# Side-chain changes in a minibinder against a Gigantopelta aegis globin-like protein

A lysine stands out at the binding site of this globin-like protein from Gigantopelta aegis, projecting a positive charge from a helix beside a largely nonpolar patch. An 89-residue minibinder is modelled against this surface. All structures and effects on binding described here are calculated, and would have to be checked by experiment.

Target sequence: MADVKKIWNDVIAKDLQGHGVKILVKFLTVCPDQQPLFKKFASVPVGSLAENSDVAKLAVTVMTKLGEFINSSNLANDTKALAAGHKTMNITLTNFQKIFPIIAHYASANAGGDKASWMTALNAIGSAIDANQK

Starting binder: KINIKKVIEAMREFLKEVGKYSDEQKKLKEIADKLEEKYKKAPIDVDLKDAKDLLKKILKFNVKLSKNGKKISKEVIEELKKILIEIDD

Modelled complex:
Amino acid sequence: MADVKKIWNDVIAKDLQGHGVKILVKFLTVCPDQQPLFKKFASVPVGSLAENSDVAKLAVTVMTKLGEFINSSNLANDTKALAAGHKTMNITLTNFQKIFPIIAHYASANAGGDKASWMTALNAIGSAIDANQK
Amino acid sequence: KINIKKVIEAMREFLKEVGKYSDEQKKLKEIADKLEEKYKKAPIDVDLKDAKDLLKKILKFNVKLSKNGKKISKEVIEELKKILIEIDD
């Protein structure tokens, strides 16, 4: 946990938009069935997503929240608002688990740390979200 | 790193589950056959771009199959996704 927090803050946090866009584009390439969840770019061809301004805005939002959770000393408390908001849209742990392997691969390949350490951190976040949705 | 034989095997398992050849299934099979032949001729110089492109086409086709009520096993789809995640952009 501490190693991925340091790597996040030293590398990934320096360009949240750039890293976030690459992660989202890869996510929608691997999981094309998930693109309709994103109304503002549901119909944008995958090849055009990297240049899309709504994708860039979402990337910053997503990566900002993820950094808050990576750095959190109290995930149960810090994930409450996000968990509640996503529950109203029927977005649960199963949905979040689809992007985790993509984040872990990207972070290990482009910033450092092993995929298992990244997955451990992401699964802790997912478990906190899941607990707050019950 | 990426084992192209494993990639081809995963793609063929997907095509087997699709069943009867439609035009799109037949085209995907032809691309997989060409990829396998390319790998046999130049195994050291395998270009993963063609494998990545085929995986993208397969995963898009699976969305269409799912909308039409054709369900491919979760294990086959998850293996294809795992492989595509591992291929460099």

That lysine, target Lys26, forms a salt bridge with binder Asp89 and hydrogen bonds to the binder backbone at Leu84, Ile85 and Ile87. The binder's third and fourth helices cover target Thr29 through Asp33, and the fourth also reaches Ile102, His105 and Lys115. Each variant is built from and compared with the reference, the best design so far.

## L84T + E86T

L84T + E86T is predicted to impair binding severely. In the reference's fourth helix, Leu84 rests against target Thr29 and Val30, while Glu86 pairs with target Lys115. Threonine offers less nonpolar surface at one site and no charge at the other. Either loss could matter, but the variant cannot be placed reliably on the target.

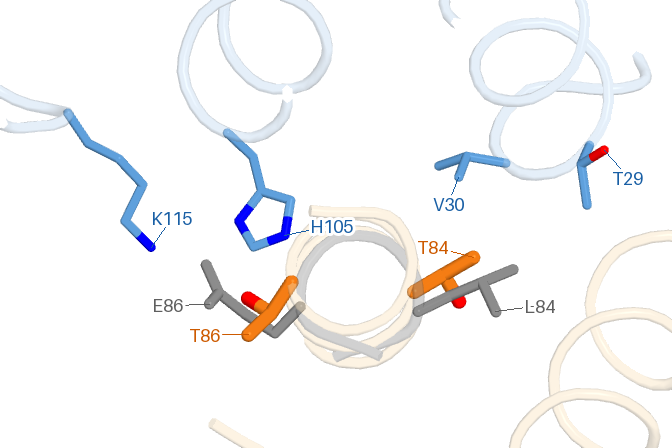
L84T + E86T overlaid on the reference pose, with old side chains gray, new ones orange, and target Thr29, Val30, His105 and Lys115 blue. Dashes in these pictures mark polar contacts in a single prediction; only those that persist from model to model count as bonds in the text.

## L84Y + E86T

Predicted binding also falls steeply with L84Y + E86T, and no dependable complex emerges. Tyrosine may be too bulky for leucine's place beside target Val30, although the missing charge opposite Lys115 could equally be responsible.

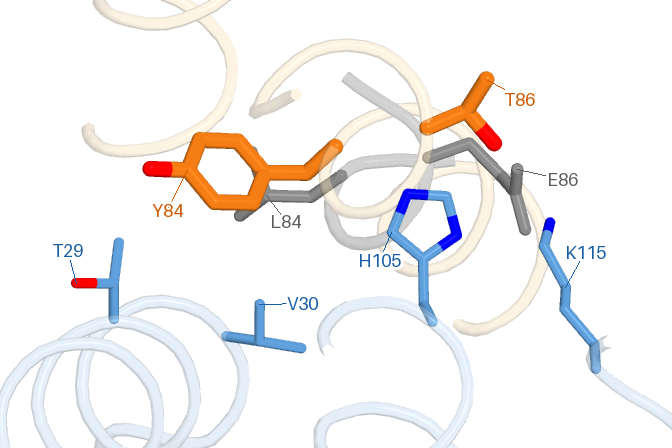
L84Y + E86T near target Thr29, Val30, His105 and Lys115.

## L84Q + D89M

L84Q + D89M is expected to diminish binding greatly. Glutamine puts a polar amide where leucine meets target Val30, and methionine removes the tail's charged partner for target Lys26. Both plausibly hurt, though the variant's position is too uncertain to tell.

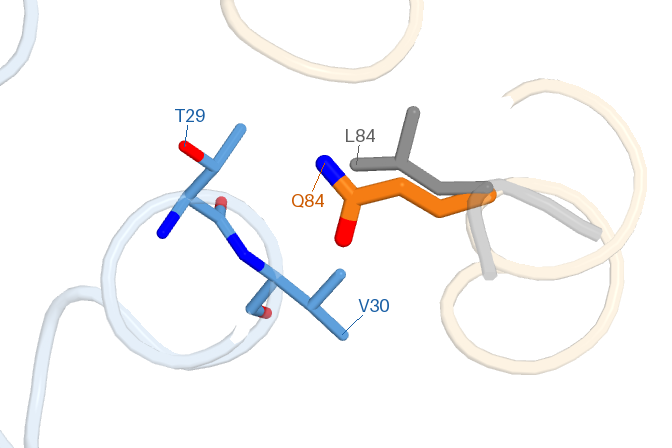
L84Q overlaid on the reference pose beside target Thr29 and Val30.

## K56R + E86L

A large loss of binding is predicted for K56R + E86L. Lys56, in the binder's third helix, lies against target Thr29, and arginine keeps its charge while adding bulk. Leucine at 86 cannot form the salt bridge to target Lys115. Without a trustworthy model of the complex, the new contacts are unknown.

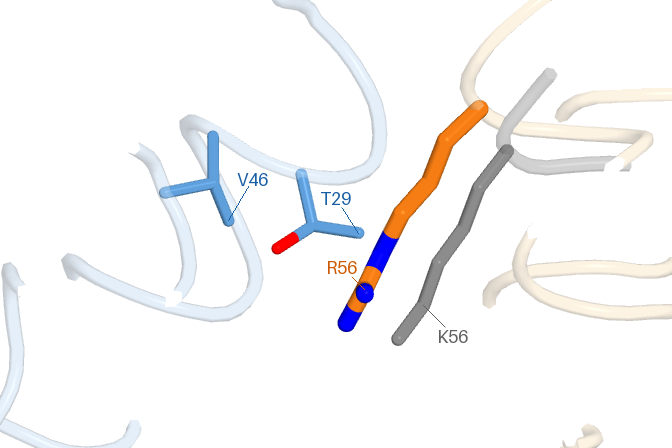
K56R with target Thr29 and Val46.

## L84F + I87V

L84F + I87V is predicted to impair binding sharply, leaving the binder's placement unresolved. Phenylalanine is nonpolar like leucine, so shape may matter against target Thr29 and Val30. However, valine also alters the tail residue whose backbone bonds to target Lys26.

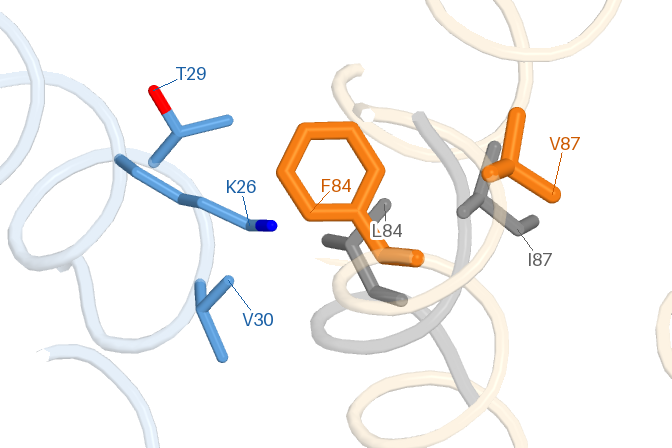
L84F + I87V beside target Lys26, Thr29 and Val30.

## L59R + K81W

With L59R + K81W, computed binding is far weaker. In the reference, Leu59 of the third helix covers target Val30 and Pro32, and Lys81 of the fourth lies along Val30 and Cys31. A new charge and a bulky ring may both suit this patch poorly, but no reliable bound arrangement confirms it.

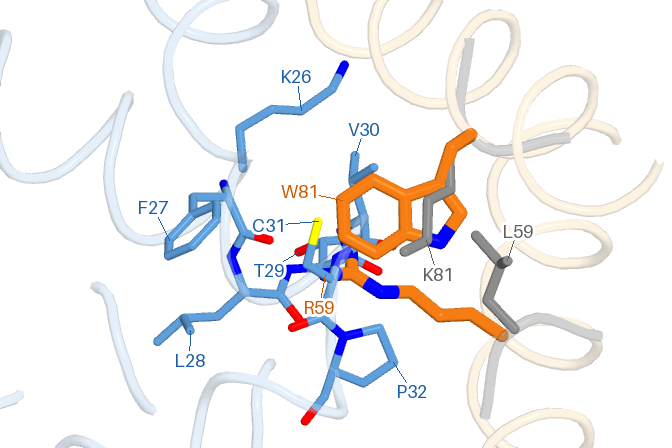
L59R + K81W overlaid on the reference pose along target Lys26 through Pro32.

## D50L + K56A

D50L + K56A is predicted to improve binding, and becomes the reference. Both positions lie in the third helix. Residue 50 has no persistent target contact before or after, while Ala56 only grazes target Thr29, which the lysine lay against. The contacts do not explain the gain, though the helix-forming tendency of leucine and alanine may contribute.

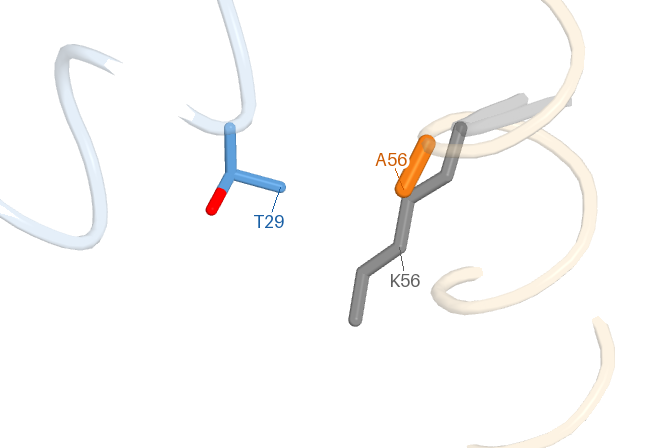
K56A beside target Thr29.

## L59W + K81L

Against the new reference, L59W + K81L is predicted to diminish binding greatly. Binder Leu59 and Lys81 both contact target Val30, and their replacements yield no credible complex. Tryptophan may crowd the space beside target Val30 and Pro32, or the lysine may be needed. Nonpolar character alone appears insufficient.

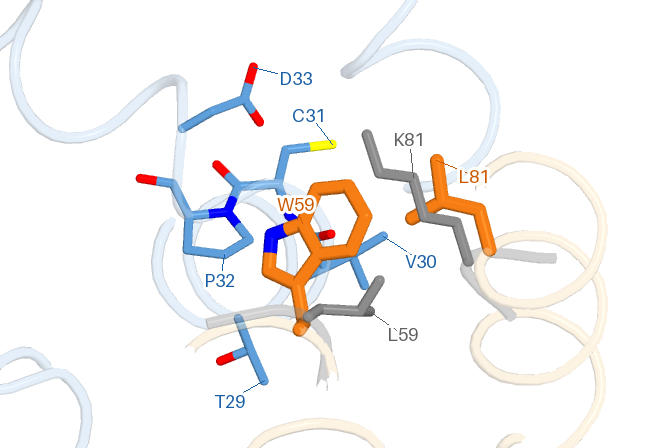
L59W + K81L overlaid on the reference pose along target Thr29 through Asp33.

## K60R + I87V

K60R + I87V is expected to impair binding. Lys60, in the third helix, just brushes target Pro32, whereas arginine lies against Pro32 and Val46 and hydrogen bonds to Gln35 and the Leu28 backbone of the target. Binder residue 87 loses its backbone bond to target Lys26, while Ile85 gains one. The altered tail may outweigh the arginine's added contacts.

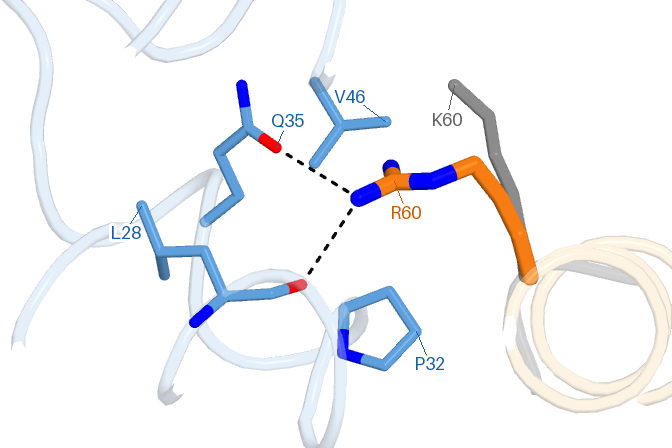
K60R among target Leu28, Pro32, Gln35 and Val46.

## V63A + I85L

Modelled binding drops steeply with V63A + I85L. In the third helix, Ala63 still meets target Pro32 and Asp33, with a smaller side chain. In the fourth, Leu85 keeps isoleucine's contacts with target Pro101, Ile102 and His105 but loses Val30. A looser nonpolar fit may be the cause, and a new salt bridge from binder Lys81 to target Asp33 does not compensate.

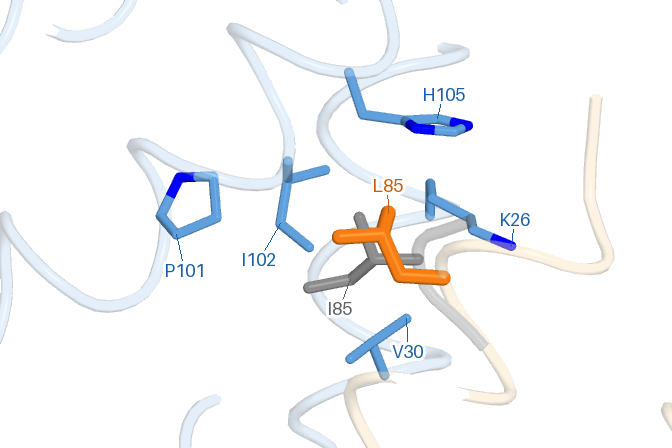
I85L with target Lys26, Val30, Pro101, Ile102 and His105.

## I44S + L54A

I44S + L54A is predicted to boost binding and is carried forward into the reference. Binder residue 44 sits in a loop and residue 54 in the third helix, and neither consistently touches the target in either form. Trimming these nonpolar side chains may act indirectly, through the binder's own fold.

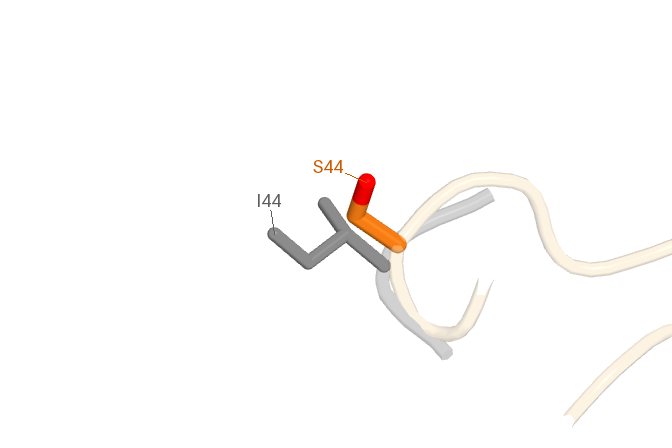
I44S, with no target residue near enough to draw.

## L84W + I85L

L84W + I85L is predicted to impair binding severely. Trp84 still covers target Thr29 and Val30, but leans on Lys26 in place of leucine's backbone hydrogen bond. Leu85 loses target Pro101 and gains a backbone bond to His105. In the tail, Ile87 releases target Lys26, and Asp88 trades its hydrogen bond with His105 for a salt bridge with Lys26. The large ring may disturb this network, though I85L could share the blame.

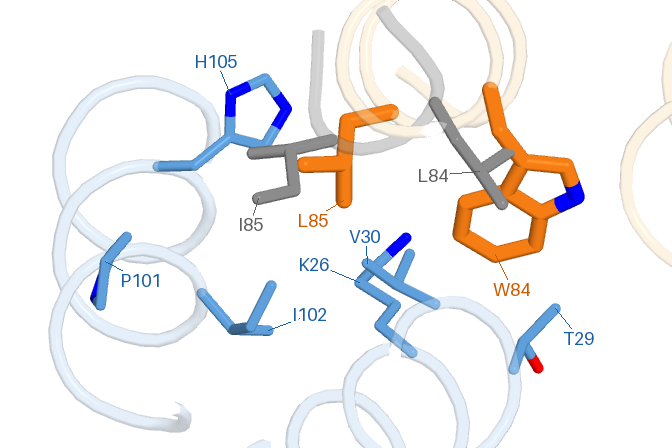
L84W + I85L with target Lys26, Thr29, Val30, Pro101, Ile102 and His105.

## L28I + K60R

L28I + K60R leaves predicted binding essentially unchanged, so the reference stands. Binder residue 28, in the second helix, makes no lasting target contact in either form. Where lysine only skims target Pro32, Arg60 again engages it, along with target Gln35 and the target's Leu28 backbone. These extra contacts bring no evident net benefit.

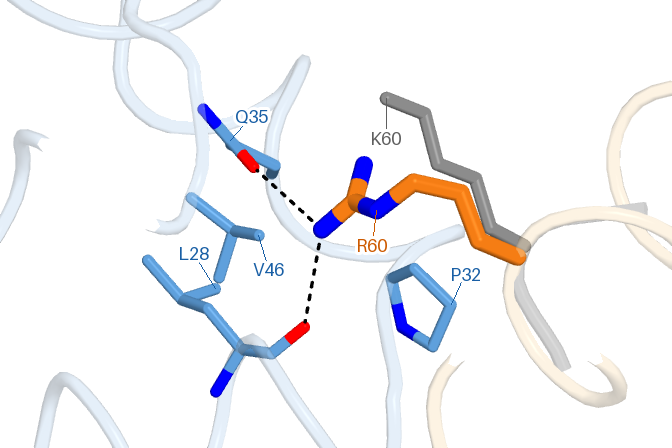
K60R beside target Leu28, Pro32, Gln35 and Val46.

## E24D + E86K

E24D + E86K is predicted to diminish binding. Residue 24, in the second helix, stays out of steady contact with the target. Lys86 gives up glutamate's salt bridge to target Lys115 and scarcely reaches His105, making the charge reversal the likelier cause.

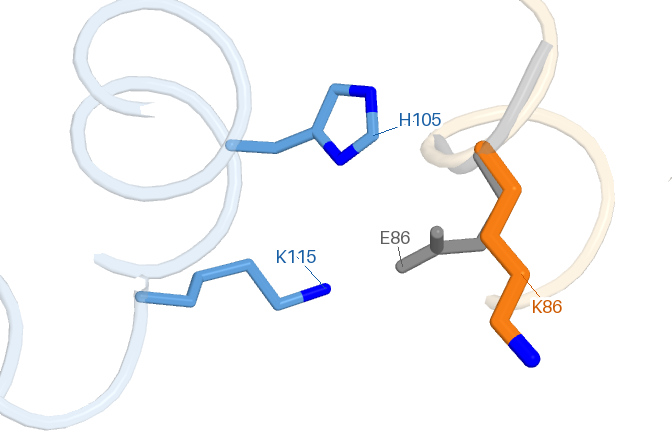
E86K with target His105 and Lys115.

## E86I + D89E

Weaker binding is also predicted for E86I + D89E. Ile86 settles against target His105 but cannot pair with Lys115. Glu89 keeps aspartate's charge yet loses the salt bridge to target Lys26, suggesting that length matters there. A new backbone bond from binder Ile85 to Lys26 apparently does not offset these losses.

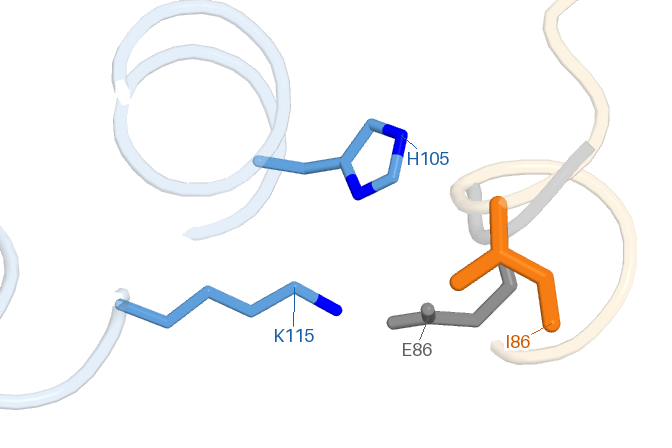
E86I near target His105 and Lys115.

## K60R + I87V on the current reference

Repeated with I44S + L54A present, K60R + I87V is again predicted to impair binding. Arg60 replaces lysine's glancing contact with its usual links to target Leu28, Pro32 and Gln35. This time Val87 retains the backbone bond to target Lys26, and binder Ile85 adds one, so loss of that bond cannot explain both results. Valine is the suspect because L28I + K60R is neutral, but the contacts do not show why.

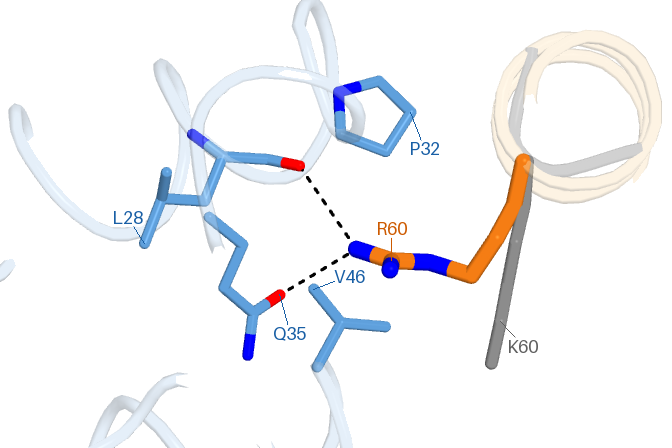
K60R next to target Leu28, Pro32, Gln35 and Val46.

## The resulting design

The best design carries I44S + D50L + L54A + K56A. It is predicted to bind far better than the starting binder, and its interface is modelled with confidence.

Final binder: KINIKKVIEAMREFLKEVGKYSDEQKKLKEIADKLEEKYKKAPSDVDLKLAKDALAKILKFNVKLSKNGKKISKEVIEELKKILIEIDD

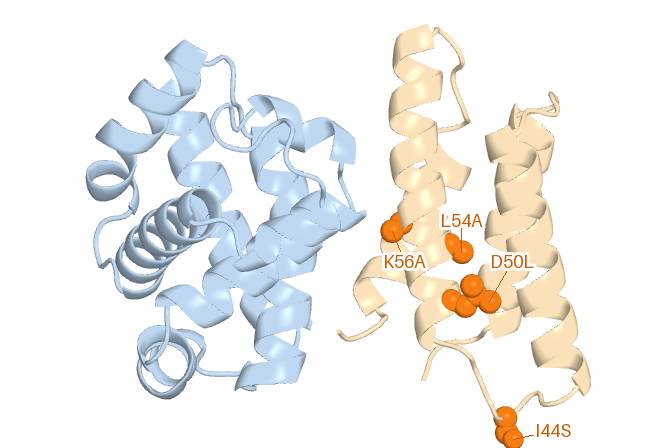
The final complex, with the target pale blue, the binder pale orange, and the side chains of I44S + D50L + L54A + K56A as orange spheres.

## What the target favors

The predictions favor medium-sized aliphatic side chains around target Val30 and Pro32: binder Leu59, Val63, Leu84 and Ile85, with the last extending to target Pro101, Ile102 and His105. Binder Lys81 also lies against Val30. At the edge they favor acids, with binder Glu86 facing target Lys115, Asp88 facing His105 and Asp89 facing Lys26, which also holds the backbone of binder Ile87.

The predictions disfavor variants with polar or aromatic residues at 84, arginine or tryptophan at 59, a replacement for Lys81, or no acid at 86. Even the conservative V63A, I85L, I87V and D89E appear only in poorer variants, although changes come in pairs and individual effects remain inferences. Added contacts from Arg60 offer no clear advantage. The computed gains come from keeping the central contacts intact while changing peripheral position 56 together with positions away from the interface.